Researcher: Which surface does this minibinder cover? Its target is a NigD-like C-terminal beta sandwich domain-containing protein from Prevotellaceae.

Target sequence: MRKLLLCFCGAISLFSACKNENYKEGDGRYSYLTADFAEAHTDANKALTYMVNDAGDTLRFTQRRQLKSLNVADTAYRALVYYNRKVTGAEFINLSLIPVVAPVVDPGAVSDPLTFKSAWISKNKKYLNIGFAVKTGQGSEEKATQHVGMVCDSVGVAPNGHRVLYLRMTHSQNGVPQYYSVRSYLSIPLQTLSTGTIIHLRIRDYQRWITKNFSIER

Starting binder, 67 residues: MILSAFIDKFGDFVVLYEDDKGEIRIKIIDPDDDDDDNYVTVPKNDDDPRRFRYEIKDDRRVKLYEE

Predicted starting complex, target first:
């Protein structure tokens, strides 16, 4: 009986010596989350009730959830939504908000480097989406925040007669330390652009300026 | 506490965690720029980001190892 307590203390030492760390692996309801780019809708009580994904599917949430970050009732939020598909609907787990950024005229806006990941037009043709990463970290007493945006530097005409919007992604590192990377998306609304309009998009990556061209279709 | 780590269908490295106030948070992150090893920094909060070695299991599950 008393020697079993000593053996237990020895087992504790073996754990410390082996460094067999616990690994973190999703289990149960969090193991295989589905994700969609979507418009997530709030009701009169600011609770999420349904989403419409970029393929045009309406998925109803199985439970009404209020999130502190969603302070506007009866509206749609552009988001990357993580959920489980159930027979009764979508079990909402969480979302990452996606800023919808209308380009502005601002020749003084800077394009500090970032990591470019992807750019594509949504299946429903409503958005030009950009996936990217920025470097961040905690500095001493620093309260600066990074800013990401979109400017229209000029408008031209292509050889085929269509308008060309010369867009430039903006980023202000603003002195924020660069210790690790965080992924983000943004969406440029396309609904006001005429069919055949060409977007010439410039993005400052750490290695080079990246150019992407898109044609607006209906 | 980390609740889940996985690669979503868009190729995002995703971490779902419970913060110090008991709220469930989700972060989309990039692996660190180390050439030879698979490491990621999870910004659990502004004051205490934690670095993990990771292993992708199956097609999408991510196992994290504390150092």
């Amino acid at each position: 009986m008393r020697k079993l307590l000593l053996c237990f203390c020895g087992a504790i030492s073996l754990f410390s010596a082996c460094k067999n760390e616990n690994y973190k692996e999703g289990d149960g309801r969090y193991s295989y989350l589905t994700a969609d780019f979507a418009e997530a809708h709030t009701d009169a009580n600011k609770a999420l009730t349904y989403m419409v994904n970029d393929a045009g599917d309406t998925l109803r949430f199985t439970q009404r959830r209020q999130l502190k970050s969603l302070n506007v009732a009866d509206t749609a939020y552009r988001a990357l939504v993580y959920y489980n598909r159930k027979v009764t609907g979508a079990e909402f787990i969480n979302l990452s908000l996606i800023p919808v950024v209308a380009p502005v005229v601002d020749p003084g806006a800077v394009s500090d480097p970032l990591t470019f990941k992807s750019a594509w037009i949504s299946k429903n043709k409503k958005y030009l989406n950009i996936g990217f990463a920025v470097k961040t970290g905690q500095g001493s007493e620093e309260k600066a925040t990074q800013h990401v945006g979109m400017v229209c530097d000029s408008v031209g005409v292509a050889p085929n007669g269509h308008r060309v919007l010369y867009l430039r992604m903006t980023h202000s590192q603003n002195g924020v330390p660069q210790y690790y990377s965080v992924r983000s998306y943004l969406s440029i609304p396309l609904q006001t652009l005429s069919t055949g309009t060409i977007i010439h998009l410039r993005i400052r990556d750490y290695q080079r300026w990246i150019t992407k061209n898109f044609s607006i279709e209906r | 506490m980390i609740l889940s780590a996985f690669i979503d269908k868009f190729g995002d490295f995703v971490v779902l965690y419970e913060d110090d106030k008991g709220e469930i948070r989700i972060k989309i992150i990039d692996p660190d720029d180390d050439d030879d090893d698979n490491y990621v920094t999870v910004p659990k909060n502004d004051d205490d980001p934690r670095r993990f070695r990771y292993e992708i299991k199956d097609d999408r599950r991510v196992k994290l190892y504390e150092e």

Modeller: It covers a face of beta strands bearing the target's Phe37, Leu80, Tyr82, Asn94, Arg183 and Tyr185, along with a loop carrying Tyr23 and Tyr30. Every structure and binding effect here is predicted by computation, with nothing measured in a laboratory. Each trial edits the best design so far, the incumbent, and is compared with it.

Researcher: What happens on changing the binder's aspartate 46 to proline?

Modeller: It ranks far lower. Asp46 sits in a loop with no stable contact to the target, yet the proline variant cannot be docked with confidence. Proline restricts the backbone and may distort that loop; the contacts themselves offer no explanation.

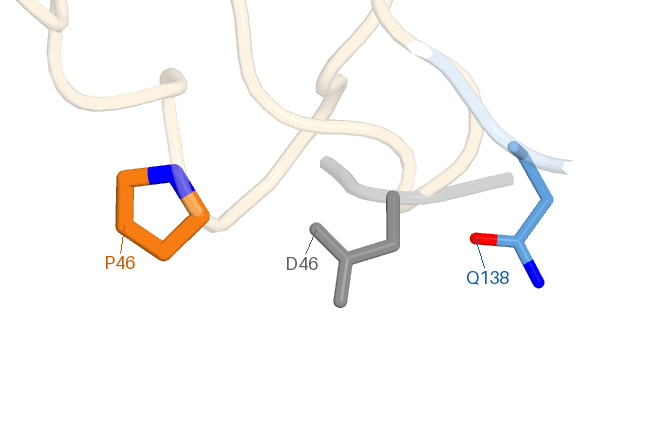
Aspartate 46 to proline, overlaid on the earlier pose, with the old side chain gray, the new one orange and target Gln138 blue. Here and below, any dashes link polar atoms that lie close in one sampled model; the text goes by what most predictions agree on, which may be fewer bonds.

Researcher: And isoleucine 26 to tyrosine?

Modeller: That also ranks far lower. Ile26, in the binder's third strand, rests against target Tyr82 and Asn94, and with tyrosine no reliable binding arrangement emerges. The larger aromatic ring probably does not fit the space isoleucine occupies.

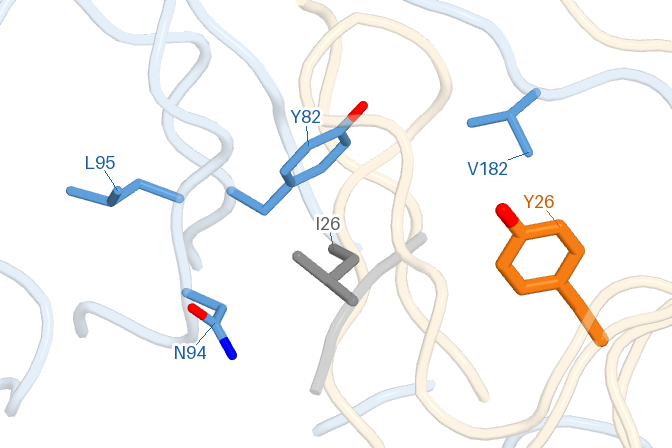
Isoleucine 26 to tyrosine, overlaid on the earlier pose, with target Tyr82, Asn94, Leu95 and Val182.

Researcher: How does valine 62 to isoleucine fare?

Modeller: Far lower than the incumbent. Val62, in the binder's sixth strand, only grazes target Lys24 and Glu25, but the variant's placement becomes uncertain. Such faint contacts do not explain so large a drop.

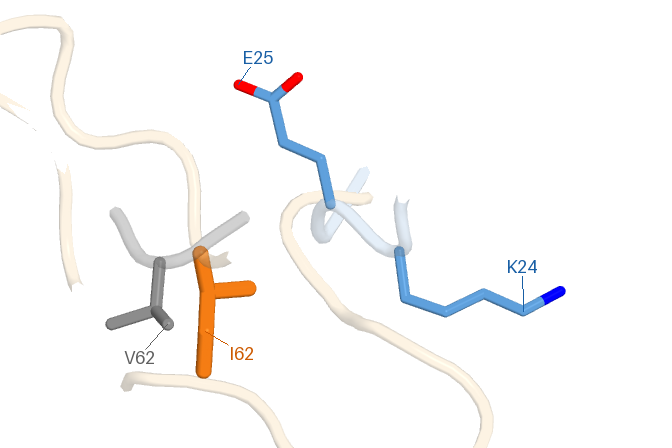
Valine 62 to isoleucine, overlaid on the earlier pose, beside target Lys24 and Glu25.

Researcher: What about isoleucine 24 to glutamate?

Modeller: It ranks higher and becomes the incumbent. This third-strand position keeps its backbone hydrogen bond to target Asn94, while the new carboxylate adds a salt bridge with target Arg29. Elsewhere, binder Phe10 loses its packing against target Asp36, binder Asp33 its salt bridge with target Lys135, and binder Lys63 its contact with target Tyr23. Giving the positive arginine a negative partner seems to outweigh those losses.

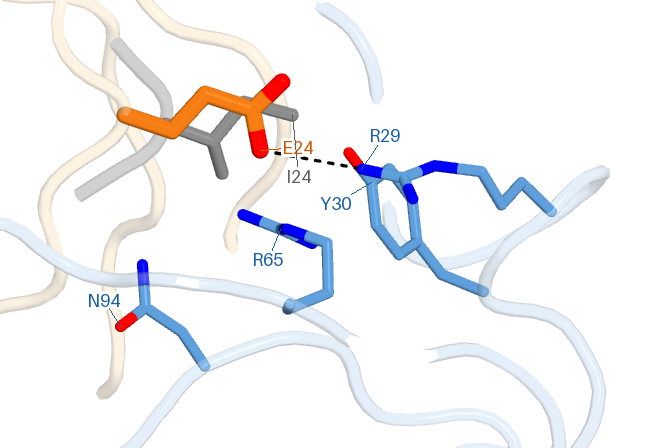
Isoleucine 24 to glutamate, with target Arg29, Tyr30, Arg65 and Asn94.

Researcher: With Glu24 carried forward, what does lysine 57 to arginine do?

Modeller: The ranking is essentially unchanged. Lys57, in the binder's fifth strand, brushes target Glu25, and arginine finds no lasting partner. The positive charge is preserved and little contact is at stake, which may be why. The incumbent keeps lysine.

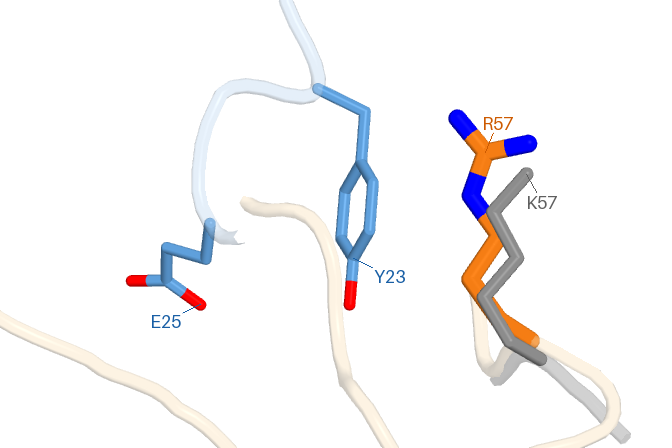
Lysine 57 to arginine, with target Tyr23 and Glu25.

Researcher: And leucine 3 to asparagine?

Modeller: This variant ranks far lower. Leu3, in the binder's first strand, touches target Lys24 and Tyr30 only lightly in the incumbent, yet asparagine leaves no trustworthy model of the complex. A polar residue may support this strand, or its approach to the tyrosine ring, less well than a hydrophobic one.

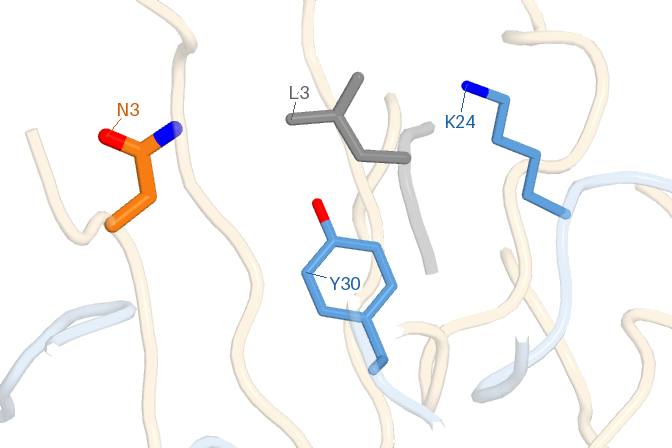
Leucine 3 to asparagine, overlaid on the earlier pose, beside target Lys24 and Tyr30.

Researcher: What comes of glutamate 24 to aspartate?

Modeller: A far lower rank. Binder Glu24 pairs with target Arg29 and bonds through its backbone to target Asn94, whereas the aspartate variant has no dependable placement. The charge is the same but the side chain is one carbon shorter, suggesting that reach and geometry matter here.

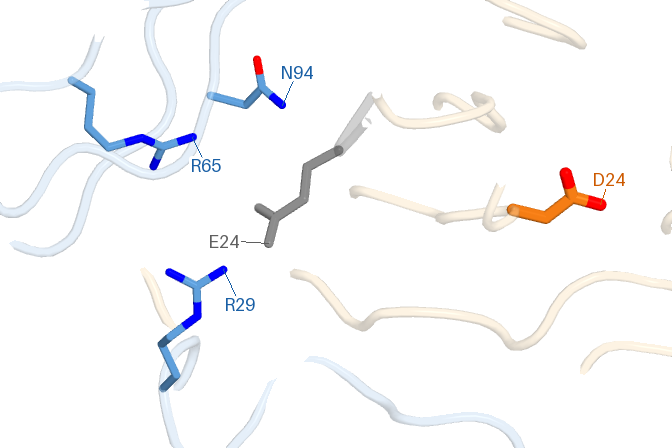
Glutamate 24 to aspartate, overlaid on the earlier pose, with target Arg29, Arg65 and Asn94.

Researcher: How about the binder's aspartate 36 to isoleucine?

Modeller: It ranks lower. This loop aspartate has no consistent target contact, and isoleucine just skims target Tyr179. The binder shifts: its Lys9 and Lys27 gain hydrogen bonds to target Thr34 and Tyr180 respectively, and its Ile28 meets target Tyr82. Meanwhile binder Asp12 and Pro49 lose their packing against target Tyr185 and Tyr180. A hydrophobic side chain with little to bury itself against may suit this acidic loop poorly.

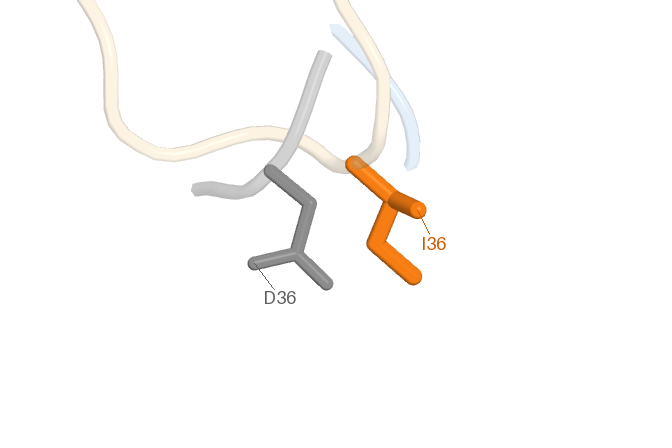
Aspartate 36 to isoleucine, with the old binder overlaid on the new pose and no target residue near enough to draw.

Researcher: Where does glutamate 24 to alanine land?

Modeller: Lower than the incumbent. Alanine retains the backbone hydrogen bond to target Asn94 but cannot form the salt bridge with target Arg29, and the binder moves. That supports the idea that glutamate's advantage comes from its charged tip.

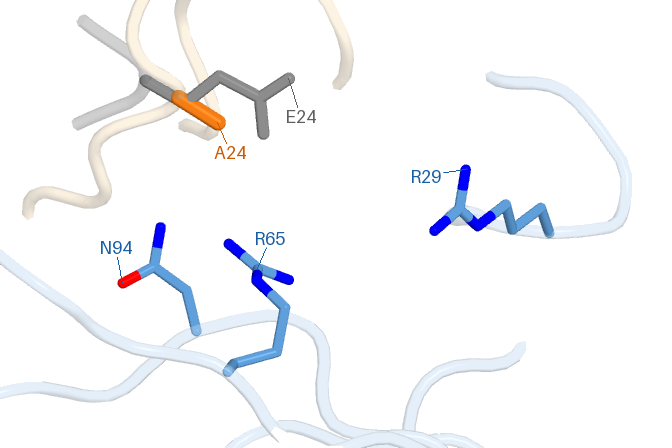
Glutamate 24 to alanine, with target Arg29, Arg65 and Asn94.

Researcher: And valine 62 to glycine?

Modeller: That ranks lower. Neither residue holds a steady contact with the target in this background, but the binder settles differently. Its Asp12, Lys27 and Ile28 gain contacts with target Arg183, Tyr180 and Tyr82 respectively. However, binder Phe10 leaves target Ala35, and Asp12 loses its hydrogen bond and packing with target Tyr185. Flexible glycine may loosen the sixth strand, with effects across the interface.

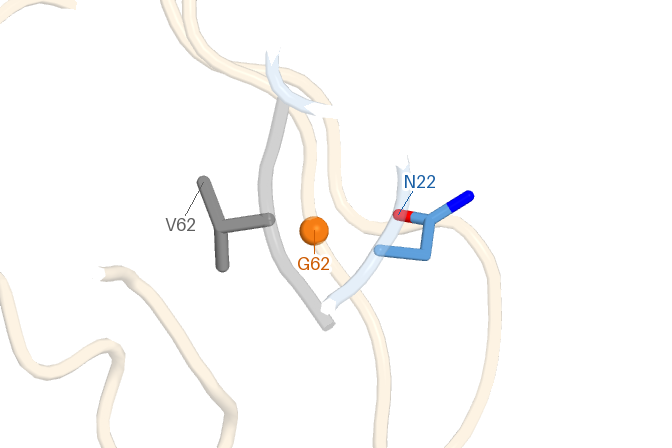
Valine 62 to glycine, with the old binder overlaid on the new pose, near target Asn22.

Researcher: What does glutamate 67 to valine do?

Modeller: It ranks about level, so the incumbent stays. Neither side chain engages the target from this end of the binder, which plausibly explains the tolerance. Binder Asp30 trades packing against target Arg183 for target Ala133, and binder Arg61 picks up target Tyr23, without evident benefit.

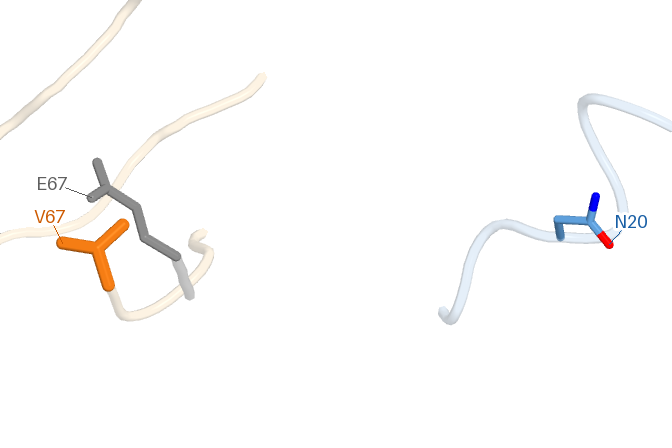
Glutamate 67 to valine, with target Asn20.

Researcher: How does isoleucine 26 to proline compare?

Modeller: It ranks far lower. In the incumbent, Ile26 lies against target Tyr82, Asn94 and Leu95; proline keeps Tyr82 and Asn94 and exchanges Leu95 for Ser96. Binder Lys9 and Phe10 even gain packing against target Ala35 and Asp36, so contacts alone hardly explain the fall. Proline lacks a backbone amide hydrogen and tends to disrupt strands. Together with the tyrosine trial, this suggests a need for a moderately sized residue that suits a strand.

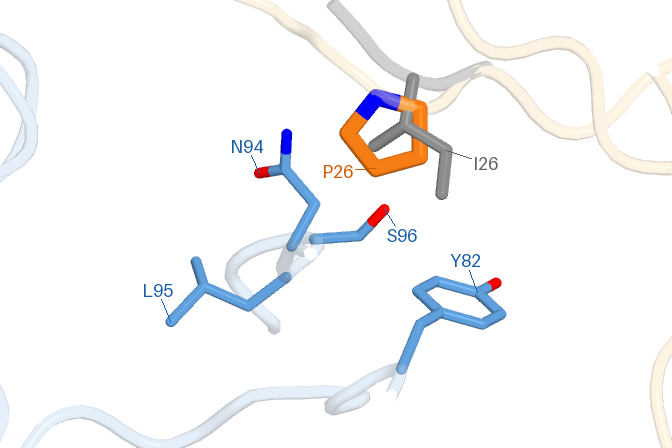
Isoleucine 26 to proline, with target Tyr82, Asn94, Leu95 and Ser96.

Researcher: And aspartate 46 to glutamate?

Modeller: The rank hardly moves, and the edit is not kept. Where aspartate has no regular partner, glutamate just reaches target Gln138, and binder Lys63 regains target Tyr23. This loop accepts a longer acid, consistent with proline's trouble arising from backbone restriction or the lost charge.

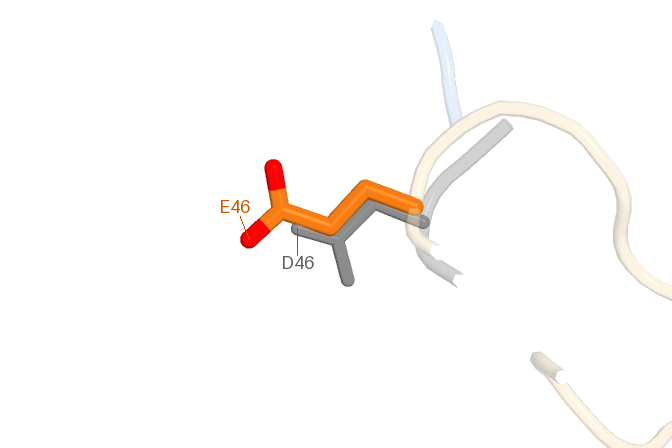
Aspartate 46 to glutamate, with no target residue close enough to show.

Researcher: What about valine 62 to isoleucine, now on the binder carrying Glu24?

Modeller: This time it ranks about the same, and valine stays. Isoleucine grazes target Tyr23 where valine has no persistent contact. The binder shifts, and its Asp30 loses a backbone hydrogen bond with target Ser181. The same edit ranks far lower on the starting design, so an edit's predicted effect can depend on the surrounding sequence.

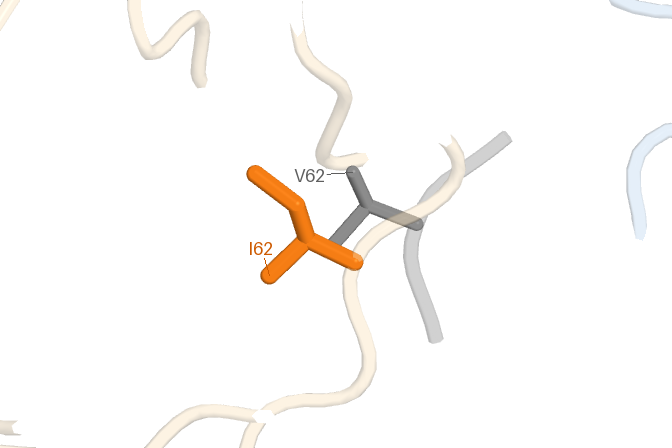
Valine 62 to isoleucine, with no target residue within drawing distance.

Researcher: What follows from aspartate 12 to leucine?

Modeller: The design ranks far lower. Asp12, in the binder's second strand, forms a salt bridge with target Arg183 and both hydrogen bonds to and packs against target Tyr185. Leucine touches both residues but supplies neither polar interaction. The binder repositions, and its Asp30 gains a salt bridge with Arg183 while losing its packing there and its backbone bond and packing with target Ser181. New contacts from binder Lys9 to target Ala35 and binder Ile28 to target Tyr82 do not compensate. This site appears to need a carboxylate more than hydrophobic bulk.

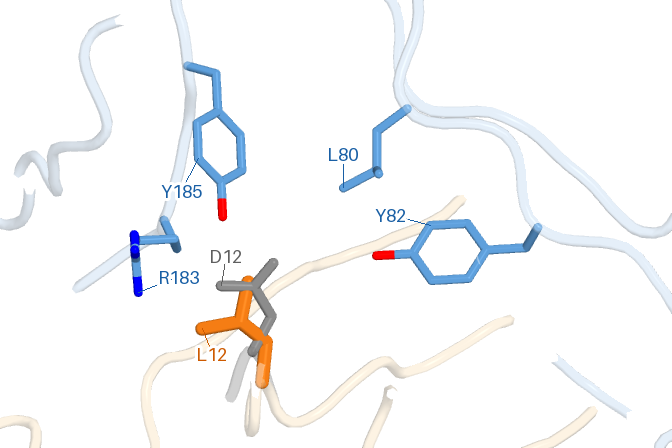
Aspartate 12 to leucine, with target Leu80, Tyr82, Arg183 and Tyr185.

Researcher: And isoleucine 28 to leucine?

Modeller: It ranks higher and takes over as the incumbent. Ile28, in the binder's third strand, packs against target Arg183 and shares a backbone hydrogen bond with it. Leucine preserves both and also reaches target Tyr82 and Tyr185, though binder Asp30 stops packing against Arg183. Leucine is the same size but branches farther from the backbone, which probably places its methyl groups better against the aromatic rings.

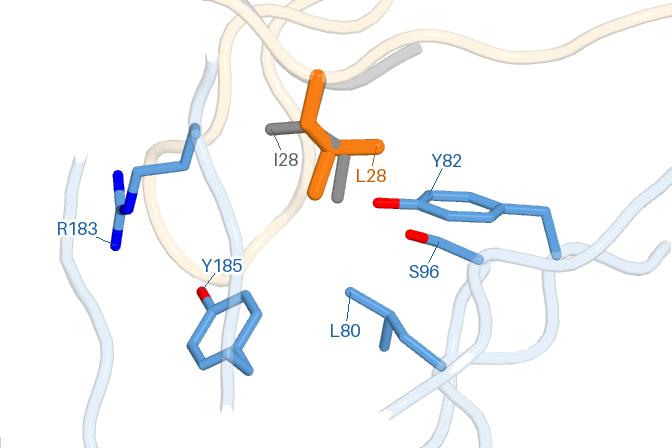
Isoleucine 28 to leucine, with target Leu80, Tyr82, Ser96, Arg183 and Tyr185.

Researcher: With Glu24 and Leu28 in the binder, how does proline 49 to alanine fare?

Modeller: Roughly even with the incumbent, which stands. Pro49, in the binder's fifth strand, rests on target Gln138 and Tyr180, while alanine keeps only Tyr180. The glutamine contact therefore seems dispensable.

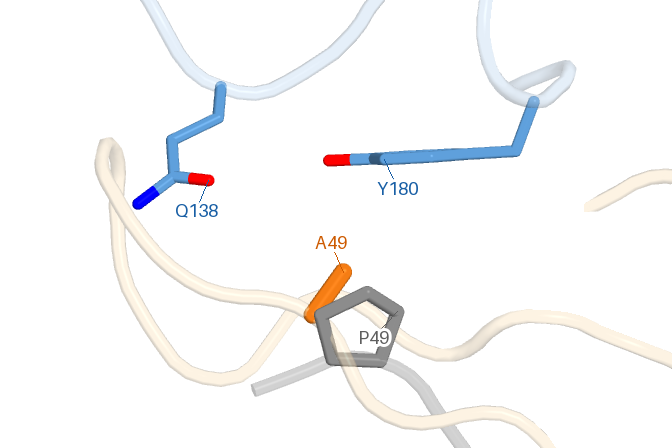
Proline 49 to alanine, with target Gln138 and Tyr180.

Researcher: And leucine 3 to glutamate?

Modeller: That ranks far lower. In this incumbent, Leu3 packs against target Tyr30, and with glutamate the binder cannot be placed confidently. As with asparagine, the likely cost is replacing a hydrophobic side chain with a polar one beside that ring.

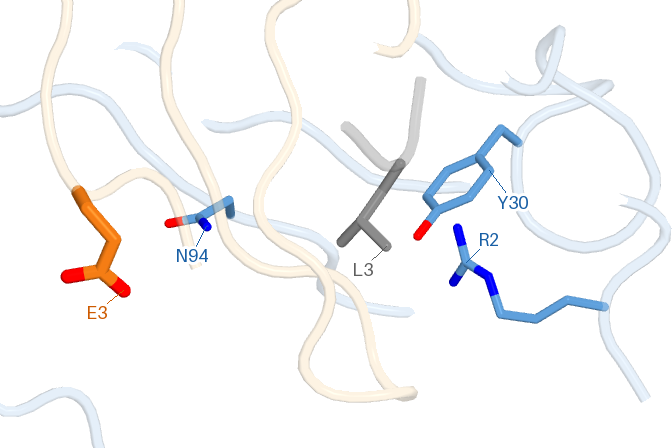
Leucine 3 to glutamate, overlaid on the earlier pose, with target Arg2, Tyr30 and Asn94.

Researcher: Which design is best overall?

Modeller: The one combining isoleucine 24 to glutamate with isoleucine 28 to leucine. It ranks higher than the start, and its interface is predicted with confidence.

Final binder: MILSAFIDKFGDFVVLYEDDKGEERIKLIDPDDDDDDNYVTVPKNDDDPRRFRYEIKDDRRVKLYEE

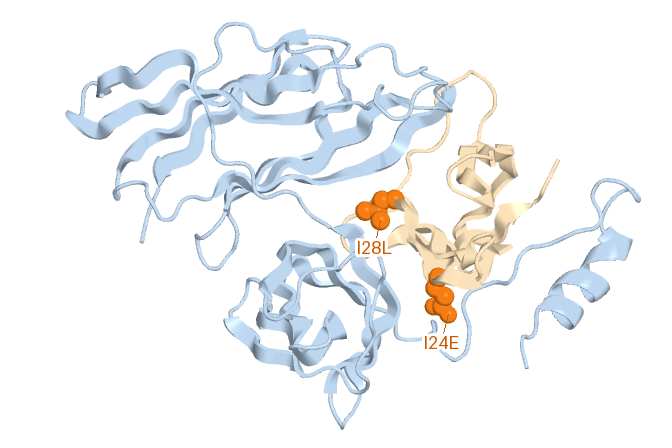
The whole final complex, with the target pale blue, the binder pale orange and the altered binder side chains, Glu24 and Leu28, as orange spheres.

Researcher: So what does this target want from a binder?

Modeller: The predictions favor well-placed acids facing its arginines: binder Asp12 against target Arg183 and Tyr185, and binder Glu24, with its full length, against target Arg29. They also favor aliphatic side chains on its tyrosines: binder Leu3 on target Tyr30, binder Ile26 on target Tyr82, and binder Leu28 on target Tyr82 and Tyr185. Backbone hydrogen bonds tie binder positions 24, 28 and 30 to target Asn94, Arg183 and Ser181 respectively.

Other modelled contacts go untested by these edits. Binder Phe6 and Phe10 cover a hydrophobic area including target Leu33, Phe37 and Leu80, while binder Lys9 and Asp30 form salt bridges with target Asp36 and Lys117.

On the binder, the predictions disfavor polar replacements at position 3, leucine at 12, shorter side chains at 24, and tyrosine or proline at 26. Even where there is little direct contact, they argue against isoleucine at 36, proline at 46 and glycine at 62, possibly because those positions help hold the binding face in shape.